Designing a minibinder against a MarR family regulator

The target was a MarR family winged helix-turn-helix transcriptional regulator from Tepidibacter. The site lay mostly on its helices, with a few loop residues, and presented a mixture of nonpolar, polar and charged side chains.

Target sequence: MKLEESLLEMEEYIHKKYKNHIEKIMSNQEFSRFSINHMYYLEYIYTLNNPTFSQLAHALNVSKPSVTAMIKRLTDKGYVKKLNSEQDKREFHIYLTDRGKEILDAELEIYKSFADKISECLSEDEMKLFSSLVLKITSKIKKENTMEVIECN

The starting binder, 64 residues long, had this sequence: RRRRRFGDDDEISFDDFLRLYHGPFIVHLILAIAASGSASDDEREKIVRKARRKALDIAYDYLN

Co-folded model of the target and the binder:
Amino acid sequence: MKLEESLLEMEEYIHKKYKNHIEKIMSNQEFSRFSINHMYYLEYIYTLNNPTFSQLAHALNVSKPSVTAMIKRLTDKGYVKKLNSEQDKREFHIYLTDRGKEILDAELEIYKSFADKISECLSEDEMKLFSSLVLKITSKIKKENTMEVIECN
Amino acid sequence: RRRRRFGDDDEISFDDFLRLYHGPFIVHLILAIAASGSASDDEREKIVRKARRKALDIAYDYLN
Repeated sequence: MKLEESLLEMEEYIHKKYKNHIEKIMSNQEFSRFSINHMYYLEYIYTLNNPTFSQLAHALNVSKPSVTAMIKRLTDKGYVKKLNSEQDKREFHIYLTDRGKEILDAELEIYKSFADKISECLSEDEMKLFSSLVLKITSKIKKENTMEVIECN
Repeated sequence: RRRRRFGDDDEISFDDFLRLYHGPFIVHLILAIAASGSASDDEREKIVRKARRKALDIAYDYLN
């Protein structure tokens, strides 16, 4: 098998594992209506630690009306909730529900499982060699980028 | 110049996102594993989560 064919098979394997795992958590109907923007908002709500609408709009670089519309949809789906601040009742903070956390964590678990699988497939020496090759490639790319930055500036 | 609208048929399906997202994420995940050879389980999880976030940011920026 050629290297490029092997890489495509690895990608298909990951895609299958991902889809099979998600289908255990979501019905086919829920999954078909789930989008990248849904996942992106859930990740940023987690990362920003219960943001306001304005904080989320700023972090995502989108309009506040766009955030309001998406948060309404995520709330209707049961993935998020908004709660008033005790200090300012006009200020809402956005929280993940248990369901929203479950979806976010399930997606992460697939990648952790794949990382574990790679570690099982390679010896420690093979991991070190792979690491050294990646670092070598990165070092050459950094040298090229540094030279380009100096010439442009 | 056709702009997609929220709430209808204009968002990329999660299945299509998985195909776009997995490429960059797989690369970052492999790099994270290579870098984490001596890392504790807790540090390894932080690396994986960081790699996923970066790959998601790349995919979102590409699509918007």

All structures and effects here were computed, so a prediction rather than an assay decided each outcome. Each mutant was compared with the parent sequence, meaning the best design up to that point, and substitutions always refer to the binder. The starting design could not be placed reliably on the target.

The first mutant, G23L, replaced a glycine in the binder's first helix that had no assignable contacts. The substitution was predicted to be neutral, and the parent sequence stayed. Leucine generally suits a helix better than glycine, but the binder's placement remained uncertain.

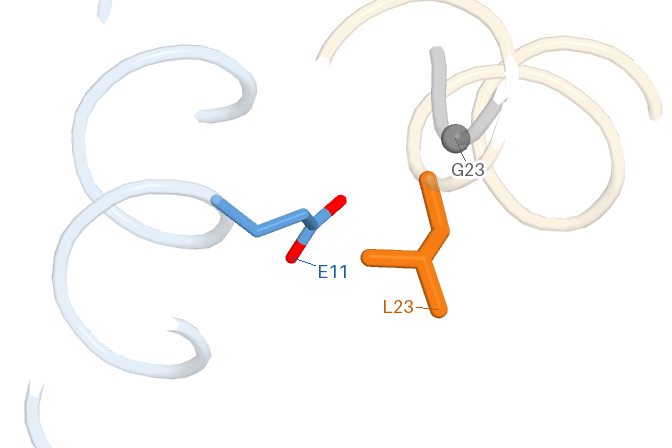
G23L is shown with target E11, with the old side chain in gray, the new one in orange and target residues in blue. Dashes in these pictures mark polar contacts in a single prediction; only those that persist from model to model count as bonds in the text.

R53S/Y60D changed two large residues in the second helix, whose partners were likewise unknown. The pair was predicted to be deleterious and was dropped. It removed a positive charge and an aromatic ring while adding a negative charge, but there were no dependable contacts to explain the result.

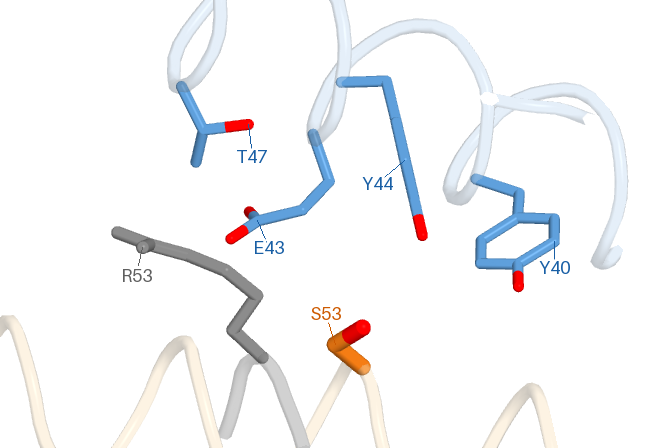
R53S is shown with target Y40, E43, Y44 and T47.

L29I/I33L/R52K made conservative changes in both helices, again at residues with no established contacts. This mutant was predicted to be beneficial and became the parent sequence. The binder now took a defined position: I29 and L33 both lay against target A115 and I118, and L33 also reached target M127. K52 rested on target Y111 and formed salt bridges with target E43 and E107. Aliphatic side chains thus met a nonpolar patch while an amine met an acidic one. Better shape matching may have been responsible, though no single substitution could be credited.

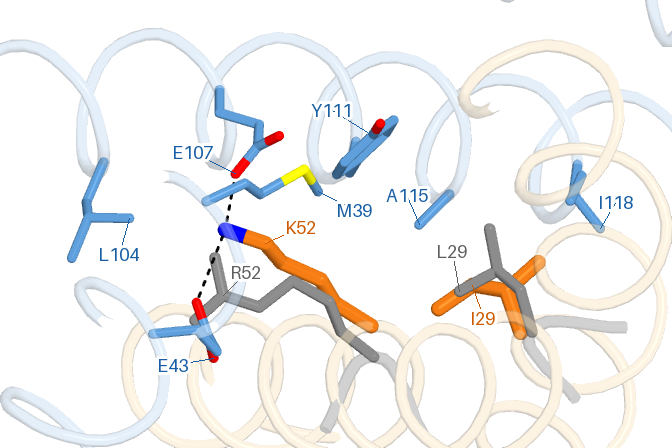
R52K and L29I are shown with target M39, E43, L104, E107, Y111, A115 and I118.

Next came D8P/I29E/R49M. In the parent sequence, loop residue D8 formed a salt bridge with target R73, I29 touched target A115 and I118, and R49 in the second helix lay against target Y46 and L108. The combination was predicted to be deleterious and was not kept. The binder no longer had a reliable placement. Putting glutamate on a nonpolar patch was a plausible cause, since burying a charge is costly, but the other substitutions could also have contributed.

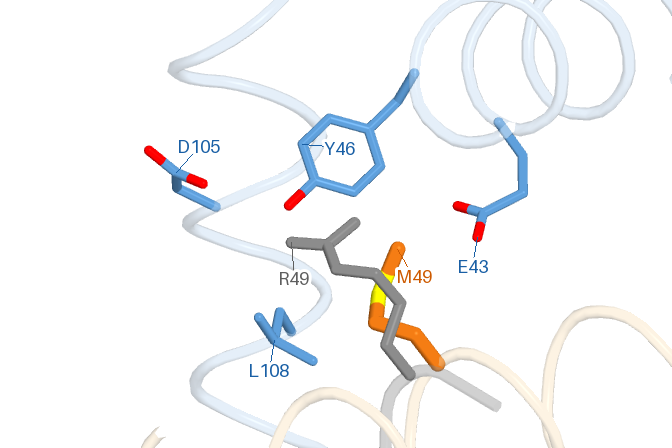
R49M, overlaid on the parent's pose, is shown with target E43, Y46, D105 and L108.

I30L altered a first-helix residue that contacted target I118, M127 and F130. Predicted to be beneficial, it was carried forward. Leucine kept target I118 and F130, while both it and binder L33 lost touch with target M127. Added contacts therefore did not explain the gain. Isoleucine branches at its beta carbon, next to the backbone, and removing that branch may have let the helix sit more comfortably.

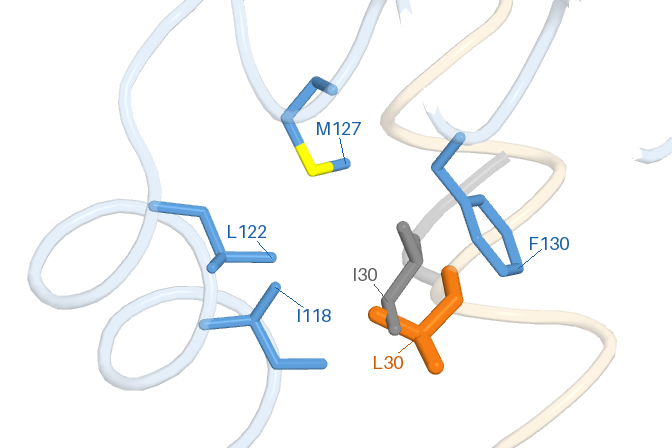
I30L is shown with target I118, L122, M127 and F130.

F17Q put a polar amide in place of a first-helix ring that leaned on target I36. The effect was predicted to be strongly beneficial, and the mutant became the parent sequence. Glutamine touched target S35 and I36 and hydrogen bonded to the backbone of I36. Binder Y21 and L56 also gained contact with target I36, and binder Y60 with target N37. The amide probably satisfied a backbone group that phenylalanine could not, helping both helices settle around this part of the target.

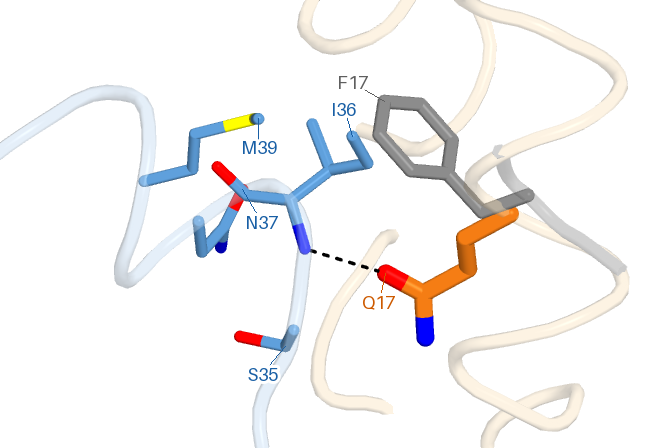
F17Q is shown with target S35, I36, N37 and M39.

Y60F removed the hydroxyl from a tyrosine late in the second helix, where it met target N37, Y40 and V62. This was predicted to be neutral, so tyrosine stayed. Phenylalanine reached the same residues, suggesting that the hydroxyl added little to the ring's contribution.

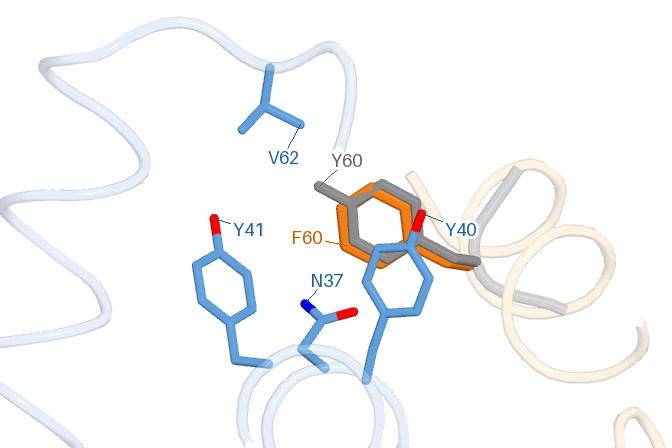
Y60F is shown with target N37, Y40, Y41 and V62.

G23L was then tried in the current parent sequence, where the glycine only grazed target E11. The prediction was again neutral, and glycine was retained. Leucine made fuller contact with target E11, and binder R19 gained a salt bridge to that glutamate, but binder H22 lost its packing against target H15. These changes may have offset each other.

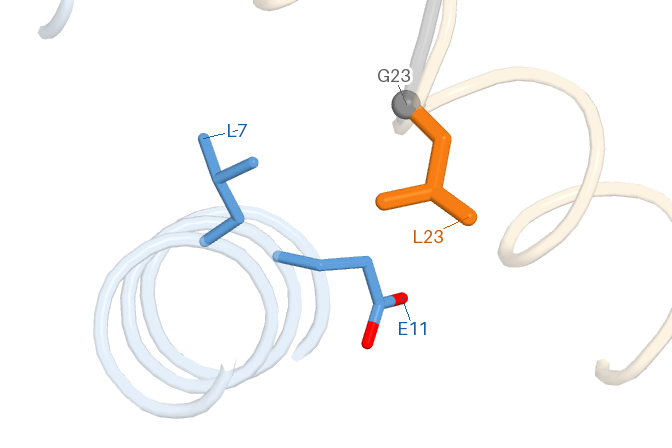
G23L is shown with target L7 and E11.

L30A shortened the leucine lying against target I118 and F130. It too was predicted to be neutral, leaving the parent sequence unchanged. Alanine touched only target F130, and binder R44 lost its hydrogen bond to target S119. Alanine and leucine both favor helices and lack a beta branch, which fitted the idea that this mattered more than bulk at position 30.

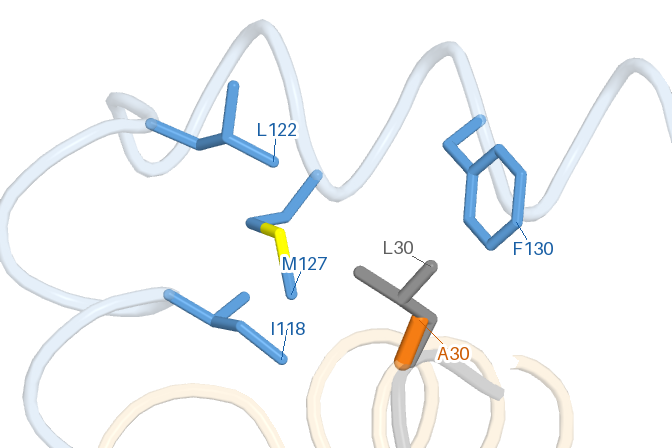
L30A is shown with target I118, L122, M127 and F130.

F14L/L18D/R53N involved both helices. F14 sat among target Y18, F31, F34, S35 and I36, and L18 touched target H15, Y18 and F31. R53 lay along target E43, Y44 and T47, hydrogen bonding to the threonine. The mutant was predicted to be strongly deleterious and was discarded. L14 kept its neighbors and added a backbone hydrogen bond with target F34. D18 hydrogen bonded to target H15 but lost target F31, while N53 hydrogen bonded to target E43 but lost target Y44 and T47. The new bonds apparently could not make up for reduced packing and a charge beside aromatic rings, although the individual effects were not separable.

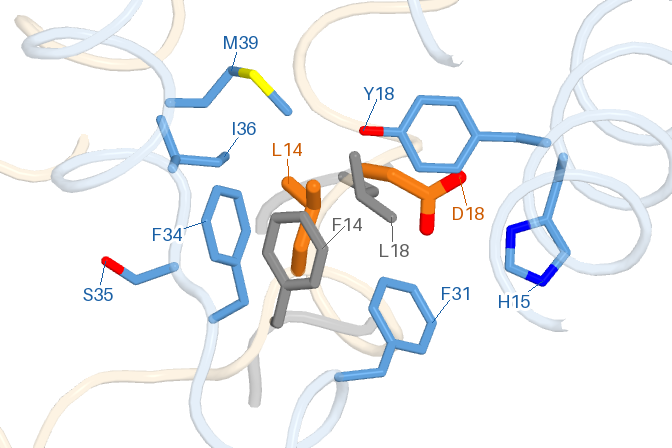
F14L and L18D are shown with target H15, Y18, F31, F34, S35, I36 and M39.

L18I changed only the branching of the side chain facing target H15, Y18 and F31. The substitution was predicted to be deleterious, and leucine stayed. Isoleucine lost target F31, binder Y21 and K52 lost target M39, and binder Y60 lost target V62, although new contacts formed with target E107 and S131. As aspartate had also missed target F31, leucine's reach toward that ring seemed to matter.

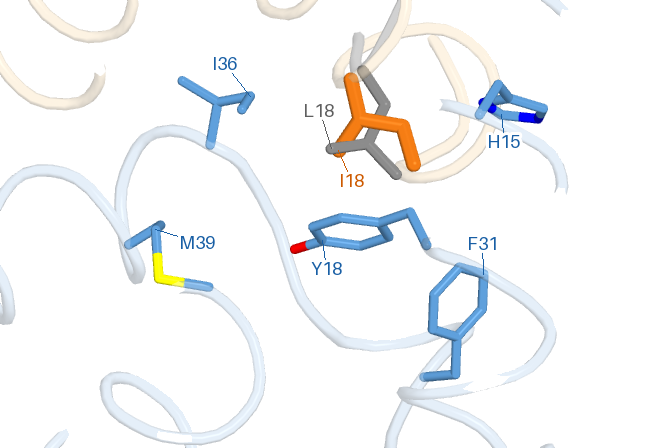
L18I is shown with target H15, Y18, F31, I36 and M39.

H22Y enlarged a first-helix ring that nestled among target I14, H15, Y18 and Y111 and hydrogen bonded to the last of these. The exchange was predicted to be neutral and was not adopted. Tyrosine instead contacted target E11, I14 and H15, with a hydrogen bond to that histidine, while binder L18 and Y21 gave up some packing. A different polar ring could apparently find a comparable arrangement.

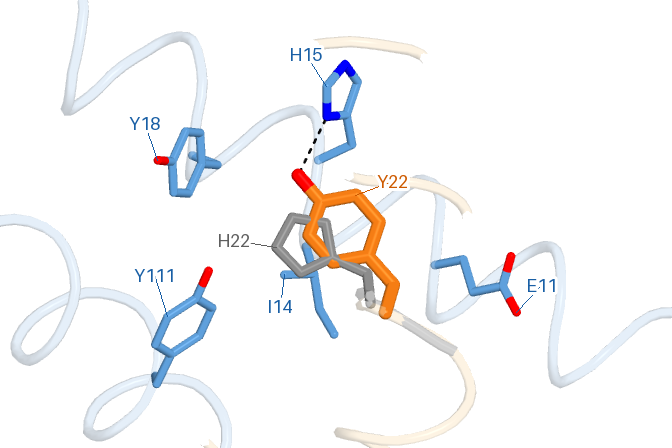
H22Y is shown with target E11, I14, H15, Y18 and Y111.

I26P/R49M replaced a first-helix isoleucine touching target M10, E11 and F114, along with the arginine that lay on target Y46 and L108 and formed a salt bridge with target E43. Together they were predicted to be strongly deleterious, and neither was kept. Proline touched only target I14, while methionine preserved the arginine's packing without its salt bridge. Proline cannot donate a backbone hydrogen bond and may have distorted the helix, but the lost charge could also have mattered, since R49M was never tested alone.

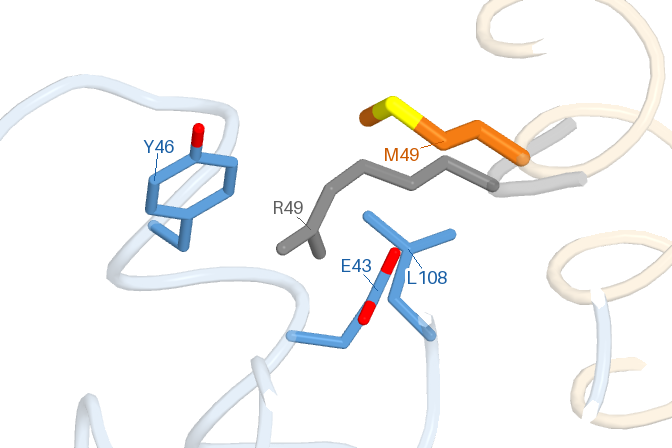
R49M is shown with target E43, Y46 and L108.

Q17I/H22D changed the glutamine bonded to the backbone of target I36 and the histidine set among target I14, H15, Y18 and Y111. This mutant was predicted to be strongly deleterious, so the parent sequence stood. No trustworthy binding position remained. Isoleucine's side chain cannot hydrogen bond, and aspartate brought a charge to a largely aromatic pocket, so either or both may have been responsible.

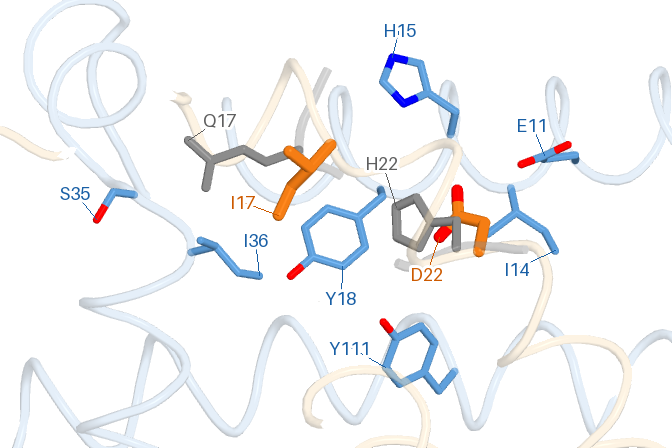
H22D and Q17I are shown with target E11, I14, H15, Y18, S35, I36 and Y111.

Y21F/L31I altered two first-helix residues, with Y21 resting on target I36, M39 and Y111 and L31 on target F130. The pair was predicted to be beneficial and entered the parent sequence. Both new side chains kept the same partners, while binder K52 gained packing against target E107 and binder A34 lost target M127. Removing a hydroxyl from mostly nonpolar surroundings may have helped, but the contacts gave no clear explanation and neither substitution was isolated.

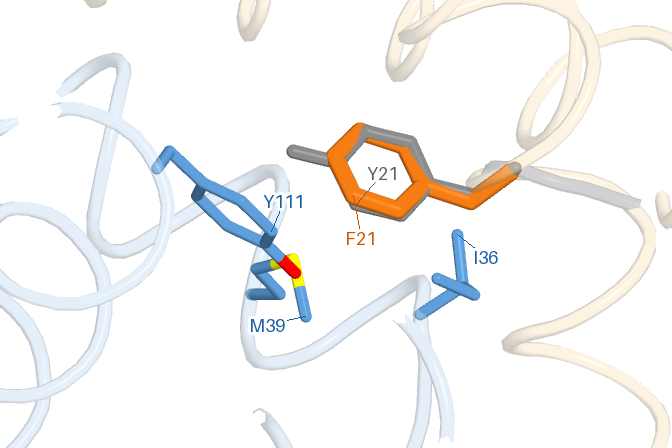
Y21F is shown with target I36, M39 and Y111.

H22N put a small amide in place of the ring that contacted target I14, H15, Y18 and Y111 and now hydrogen bonded to both target H15 and Y111. It was predicted to be strongly deleterious, and histidine was retained. Asparagine kept only the contact with target I14 and the hydrogen bond to target Y111. Binder D15, L18 and F21 also lost packing, despite new polar contacts elsewhere. Since tyrosine had been tolerated without bonding to target Y111, filling this space with a ring probably mattered more than that bond.

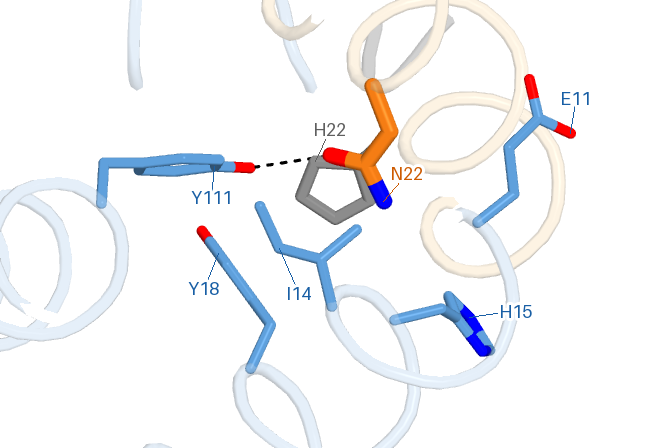
H22N is shown with target E11, I14, H15, Y18 and Y111.

The best design overall carried F17Q/Y21F/L29I/I30L/L31I/I33L/R52K. It had a confidently modelled interface and was predicted to be far better than the start.

Final sequence: RRRRRFGDDDEISFDDQLRLFHGPFIVHILIALAASGSASDDEREKIVRKAKRKALDIAYDYLN

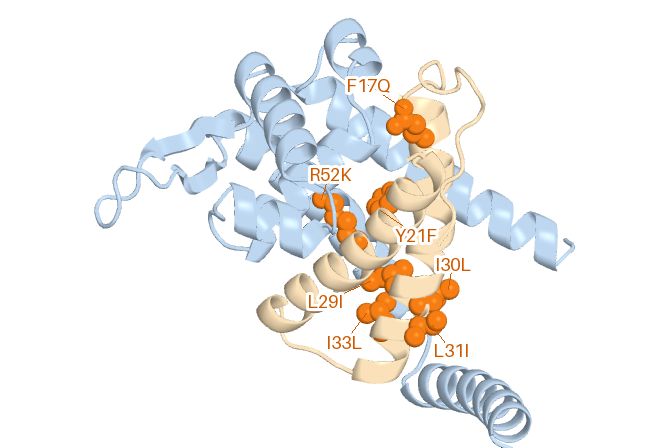
The final complex is shown with the target in pale blue, the binder in pale orange and the side chains that differ from the start as orange spheres.

The predictions favored a binder with a largely nonpolar face on its first helix. Binder F14 and L18 met the aromatic patch around target Y18 and F31, with leucine preferred to isoleucine at 18. Glutamine at binder position 17 reached the backbone of target I36, F21 covered target M39, and position 22 did best with a ring, either histidine or tyrosine. Farther along, binder F25, I26, I29 and L33 followed the target surface from Y111 to I118, while position 30 accepted leucine or alanine.

On the second helix, the favored design matched charges, pairing binder R49 with target E43, K52 with target E43 and E107, R44 with target D116, and D41 with target K112, though none of these pairs was tested alone. Binder L56 and either tyrosine or phenylalanine at 60 covered target Y40. The predictions argued against asparagine at binder position 22 and, with less certainty because the substitutions came in groups, against acidic residues at 18, 22 or 29, proline at 26, and replacing the arginines at 49 and 53.